Mutating a minibinder against the eIF-4F 25 kDa subunit

The target is the eIF-4F 25 kDa subunit from Obtectomera.

Target sequence: MSSTVIESVSSHLPERMKHPLRDEWTFWLLMGDKKNWEDNLEKLTSFSTVEDYWCLYHHMKVPSELKLGQDYMIFKKGIQPMWEDPHNKKGGRWLIMLDRMTSAHMDSIWADTVLILIGATLEHTDDICGVVVNVRDKNKISVWMKTNDSDPVLEVGRKLRKQFKIPYKFNYYKHNSSKSMYSM

Starting binder sequence: MKFEKFDDIFFFFIDGNLYVLAGKKGKEYFYKFSFEDDKLAVEEVEDEDEKELLRERREEYKKLL

All structures and binding outcomes here are computed predictions, not laboratory measurements.

Variant 1. Would I regret ordering the starting binder with p.Phe3Leu and p.Leu18Ile? Prediction: Probably; modelled binding gets worse. In the starting design, our first reference, binder Phe3 rests against target Met17 and His19, and binder Leu18 against target Trp54 and Leu115. The variant cannot be placed reliably on the target, so contacts cannot show which mutation is responsible. Neither is kept.

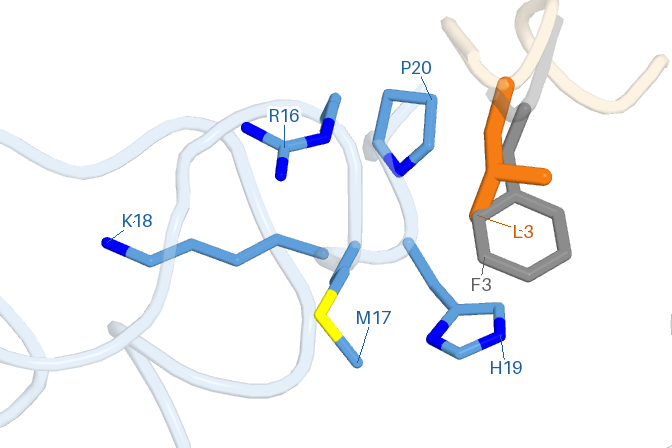
Binder mutation p.Phe3Leu near target Met17, Lys18 and His19, with the old side chain gray, the new one orange and target residues blue. Only one of the repeated predictions is pictured each time, with dashes for its possible hydrogen bonds; only those that persist from model to model count as bonds in the text.

Variant 2. Is the effect of p.Phe6Tyr, p.Leu40Pro and p.Val42Glu on affinity positive, negative or null? Prediction: Strongly positive. Binder Tyr6 hydrogen-bonds to target His19, where phenylalanine only packed, and binder Glu42 also hydrogen-bonds to this histidine, which valine only grazed. Binder Pro40 keeps leucine's contacts with target Glu51 and Cys55, while the backbone of binder Ser34 gains a hydrogen bond to target Trp54. Giving the histidine polar partners plausibly helps, though no mutation is tested alone. All three pass into the new reference.

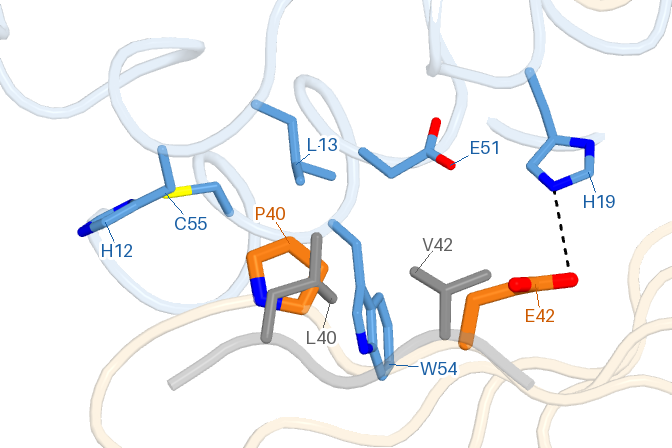
Binder mutations p.Leu40Pro and p.Val42Glu with target His19, Glu51, Trp54 and Cys55.

Variant 3. Could you tell me whether p.Lys5Asp and p.Tyr31Phe weaken or strengthen the binder's grip? Prediction: They weaken it greatly. Binder Lys5 lies against target Pro20 and hydrogen-bonds to the backbone of target Arg22; the shorter, acidic aspartate loses that bond and hardly reaches the proline. Binder Phe31 still meets target His19, as tyrosine did. The lysine is the more visible loss, although the missing hydroxyl may matter too. The reference stands.

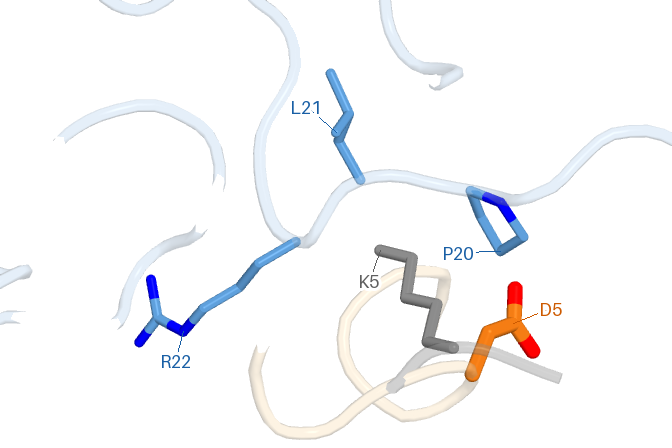
Binder mutation p.Lys5Asp beside target Pro20, Leu21 and Arg22.

Variant 4. Is a binder carrying p.Leu18Val and p.Asp38Thr likely to gain or lose affinity? Prediction: Likely to lose a great deal. In the reference, binder Leu18 nestles against target Tyr53, Trp54 and Leu115, while binder Asp38 has no consistent partner. Valine may be too short for that hydrophobic patch, but the variant has no dependable modelled arrangement to confirm this. Both mutations are dropped.

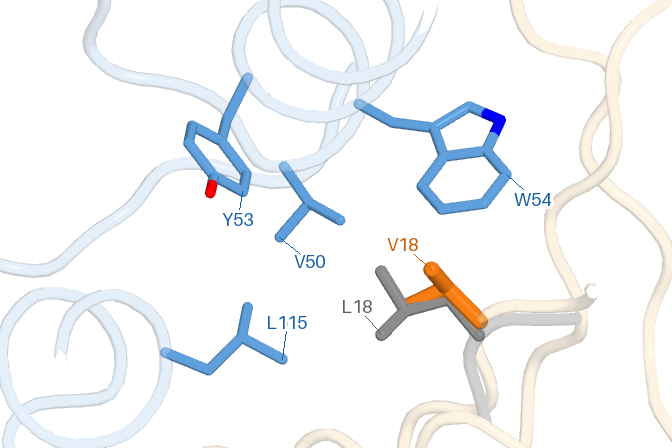
Binder mutation p.Leu18Val with target Val50, Tyr53, Trp54 and Leu115.

Variant 5. Would I regret ordering p.Phe10Leu, p.Phe13Lys and p.Tyr31Thr together? Prediction: Probably; computed binding is much worse. Binder Leu10 nearly loses phenylalanine's contact with target Thr121. Binder Lys13 forms a salt bridge with target Asp112 and still touches Leu115, but gives up target Trp54, Tyr57 and Ala111. Binder Thr31 hydrogen-bonds to target His19, while binder Tyr6 stops doing so. The new polar contacts apparently fail to repay these losses, and the reference is unchanged.

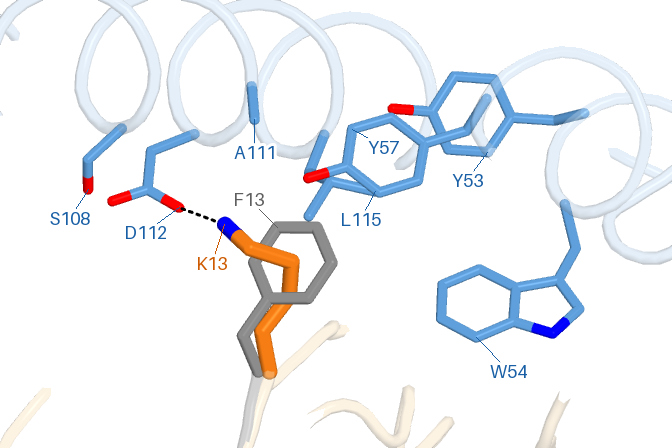
Binder mutation p.Phe13Lys with target Trp54, Tyr57, Asp112 and Leu115.

Variant 6. Do p.Phe3Tyr and p.Phe11Met have a positive, negative or null effect on affinity? Prediction: Negative. Binder Met11 retains phenylalanine's contacts with target Val50, Leu115 and Ile118 but not Gly119, and the backbone hydrogen bond from binder Ile9 to that glycine disappears. Binder Tyr3 keeps target Lys18 but trades Met17 and His19 for Pro20. A rigid ring at binder position 11 may seat the strand better than flexible methionine. Neither mutation carries forward.

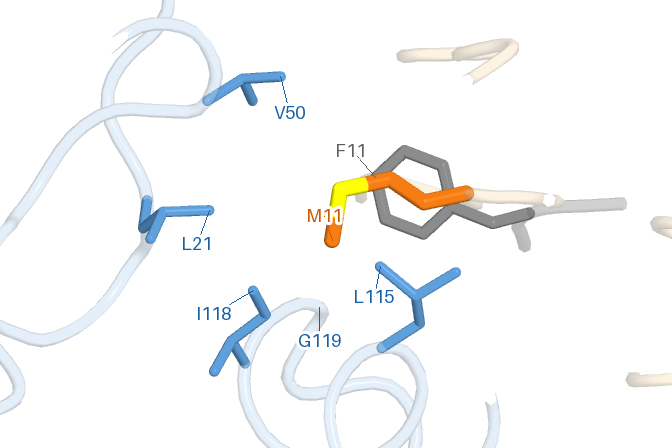
Binder mutation p.Phe11Met among target Val50, Leu115, Ile118 and Gly119.

Variant 7. Would you say p.Phe3Tyr and p.Phe35Asn loosen or tighten the grip? Prediction: They loosen it sharply. This time binder Tyr3 preserves phenylalanine's contacts with target Met17, Lys18 and His19. Binder Phe35 spans target Trp54, Cys55 and His58, whereas asparagine reaches only the histidine, hydrogen-bonding to it. That bond seems a poor exchange for broad aromatic packing, though the two mutations are not separated. The reference holds.

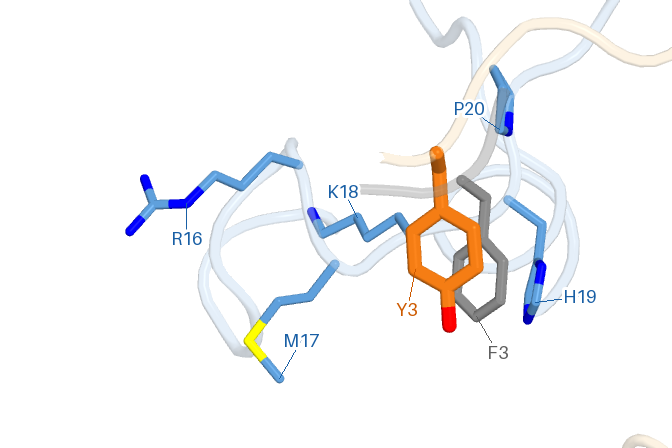
Binder mutation p.Phe3Tyr near target Met17, Lys18 and His19.

Variant 8. Should we expect p.Phe11Asn, p.Leu18Phe and p.Phe33Trp to raise or lower affinity? Prediction: Lower it, by a wide margin. Between them, the original binder residues cover hydrophobic target side chains including Val50, Trp54 and Leu115. Making one polar and enlarging the others could spoil that fit, but the modelled complex is too uncertain to show how. All three are discarded.

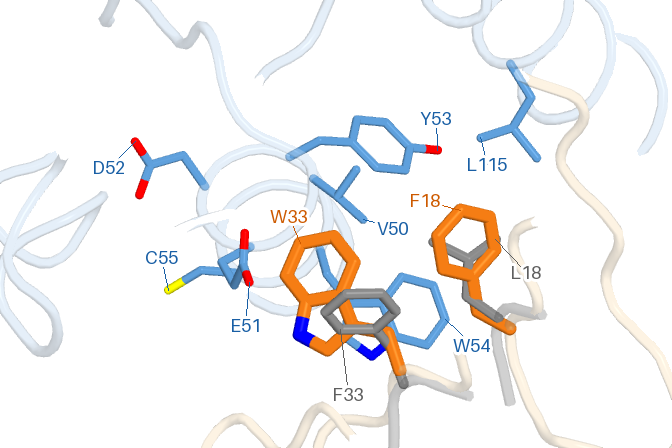
Binder mutations p.Phe33Trp and p.Leu18Phe, overlaid on the reference's pose, with target Val50, Trp54 and Leu115.

Variant 9. Are p.Tyr31Arg and p.Tyr61Val an order I would regret? Prediction: Probably; expected binding falls steeply. On the binder's helix, Tyr61 touches target Ile116, Thr121, Lys159 and Gln163 and hydrogen-bonds to the threonine; the small valine merely brushes the glutamine. Binder Arg31 largely loses tyrosine's contact with target His19, and binder Tyr6 loses its hydrogen bond there. Either missing ring could contribute, and the reference keeps both tyrosines.

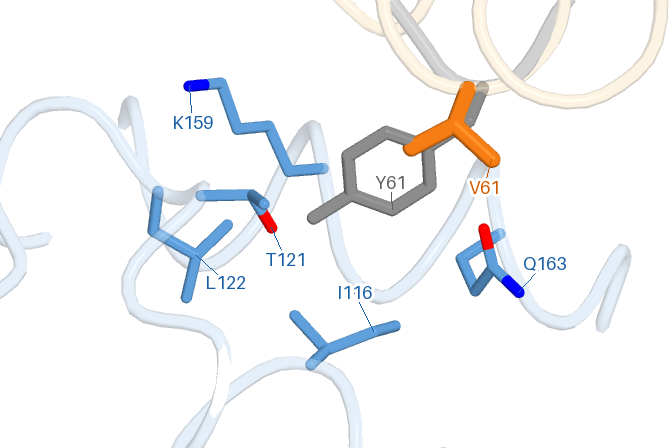
Binder mutation p.Tyr61Val with target Ile116, Thr121, Lys159 and Gln163.

Variant 10. Is the effect of p.Ile9Ala with p.Pro40Asp positive, negative or null for affinity? Prediction: Strongly negative. Binder Ile9 leans on target Leu21, and binder Pro40 on target Glu51 and Cys55. Alanine offers less hydrophobic surface, and aspartate might repel the glutamate. These remain guesses, since no trustworthy placement emerges for the variant. The reference stays.

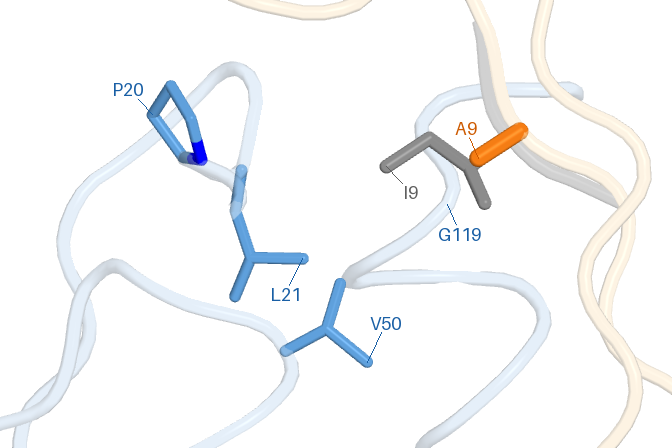
Binder mutation p.Ile9Ala near target Pro20, Leu21, Val50 and Gly119.

Variant 11. Could you advise whether p.Gly16Ile and p.Phe33Trp weaken or strengthen the grip? Prediction: They weaken it severely. Binder position 16 only skims target Trp54 before and after, and binder Trp33 keeps phenylalanine's partners, target His19, Val50, Glu51 and Trp54. Elsewhere, binder Tyr6 loses its hydrogen bond to target His19, and binder Leu18 leaves target Tyr53. Contacts explain so large a drop poorly; perhaps the binder's loop needs glycine's flexibility. Neither mutation is retained.

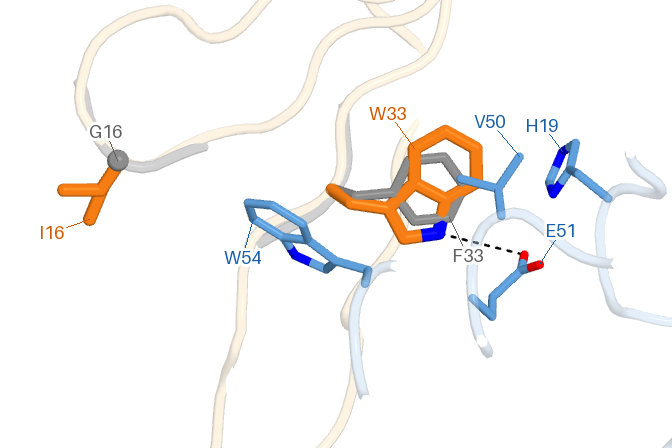
Binder mutations p.Phe33Trp and p.Gly16Ile with target His19, Val50, Glu51 and Trp54.

Variant 12. Is the binder likely to gain or lose affinity with p.Met1His, p.Gly16Leu and p.Asp38Leu? Prediction: Likely to lose heavily. Binder Met1 and Gly16 only graze target Arg16 and Trp54, respectively, and binder Asp38 makes no lasting contact. The variant's position on the target is unresolved, so contacts offer no explanation. Replacing the loop glycine is again a suspect, though never tested alone. The reference remains.

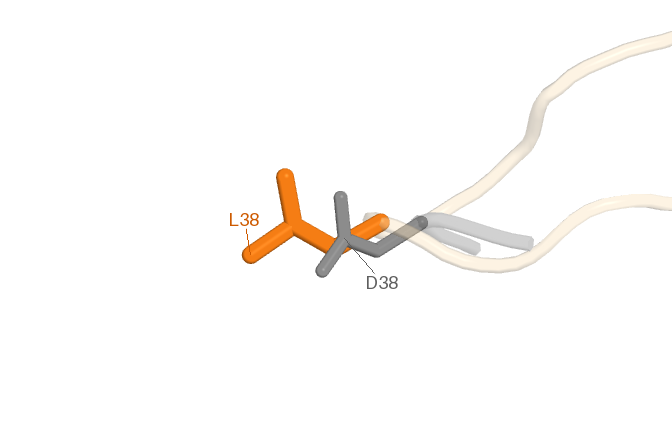
Binder mutation p.Asp38Leu, with no target residue near enough to draw.

Variant 13. Would ordering p.Ile9Ala, p.Phe13Tyr and p.Pro40Ser give me cause for regret? Prediction: Probably; modelled binding declines. Binder Ala9 keeps the backbone hydrogen bond to target Gly119 but loses target Leu21. Binder Tyr13 preserves phenylalanine's packing and adds a hydrogen bond to target Tyr53, while binder Ser40 gives up proline's snug contact with target Glu51 and Cys55. The packing lost by the smaller side chains may outweigh the gains. None is adopted.

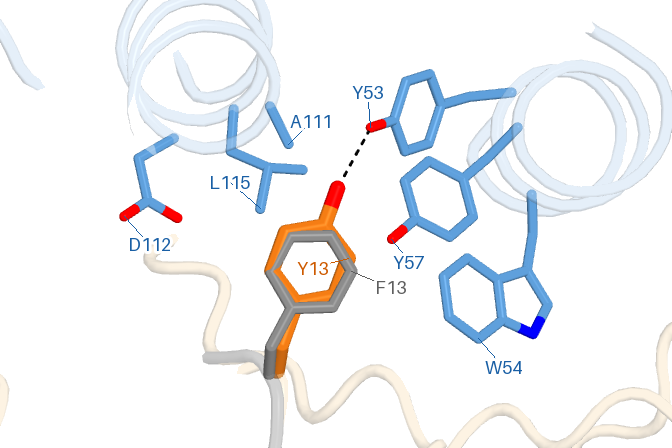
Binder mutation p.Phe13Tyr with target Tyr53, Trp54, Tyr57 and Leu115.

Variant 14. Are p.Phe12Trp and p.Phe13Lys positive, negative or null for affinity? Prediction: Positive. Binder Lys13 loses target Ala111 but keeps phenylalanine's contacts with target Trp54, Tyr57 and Leu115, adding a hydrogen bond to that tyrosine. Lysine suits such a role, having a hydrocarbon stem and a polar tip. Binder position 12 has no stable target contact either way, while binder Phe11 gains target Leu21. The same lysine sits differently in variant 5, so context seems to matter, and binder Trp12 may help indirectly. Both mutations enter the new reference.

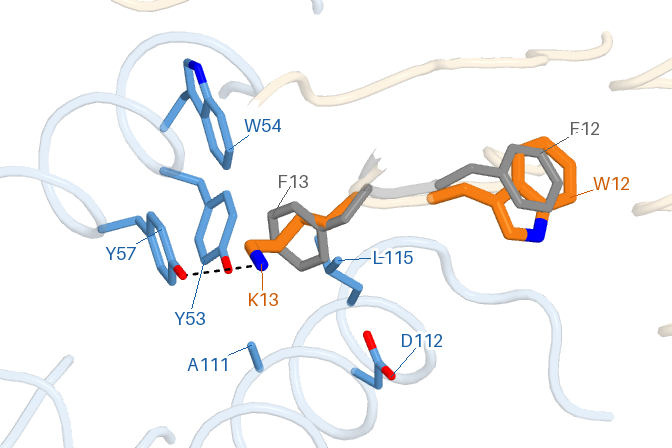
Binder mutations p.Phe13Lys and p.Phe12Trp with target Trp54, Tyr57, Asp112 and Leu115.

Variant 15. Can you tell whether p.Leu21Val and p.Leu53Phe weaken or strengthen the binder's grip? Prediction: They weaken it. Neither binder position consistently touches the target, before or after. Binder Phe11 loses target Leu21, while binder Phe3 regains target Met17, a contact lost in variant 14. Direct contacts do not explain the result; altered packing within the binder may shift the interface. Both mutations are left out.

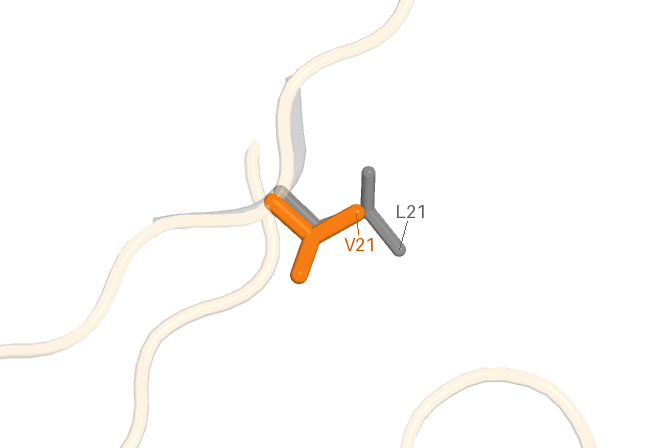
Binder mutation p.Leu21Val, with no target residue close enough to show.

The best predicted design is variant 14, which far outperforms the start and carries p.Phe6Tyr, p.Phe12Trp, p.Phe13Lys, p.Leu40Pro and p.Val42Glu.

Final binder sequence: MKFEKYDDIFFWKIDGNLYVLAGKKGKEYFYKFSFEDDKPAEEEVEDEDEKELLRERREEYKKLL

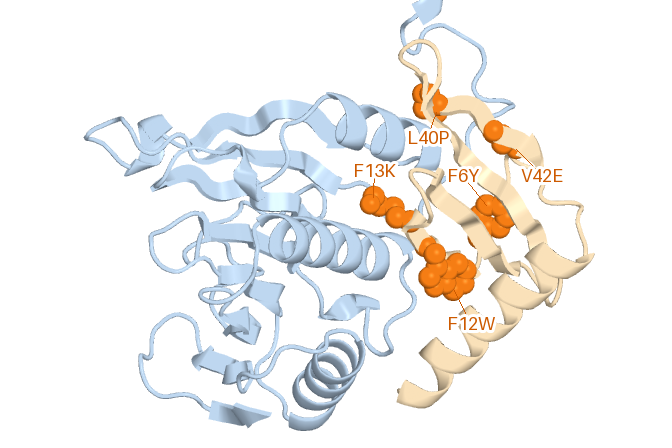
The whole final complex, with the target pale blue, the binder pale orange and side chains that differ from the start as orange spheres.

What does this target want from a binder? Every variant combines mutations, so preferences at single positions are inferences. The predictions favor hydrophobic cover over target Leu21, Val50, Trp54, Cys55 and Leu115, supplied by aliphatic Ile9, Leu18 and Pro40 and aromatic Phe11, Phe33 and Phe35 on the binder. Around this patch, they favor side chains that both pack and hydrogen-bond: binder Tyr6 and Glu42 at target His19, supported by the ring of binder Tyr31; binder Lys5 at target Pro20 and Arg22; and binder Tyr61 at target Thr121. Binder Lys13 plays a similar part at target Tyr57 when accompanied by binder Trp12.

The predictions disfavor combinations that shrink or reshape the central hydrophobic residues, trade broad packing for an isolated polar contact, or put aspartate at binder position 5 or 40. They also suggest caution at binder Gly16, Leu21 and Leu53, which may support the fold while making little or no contact with the target.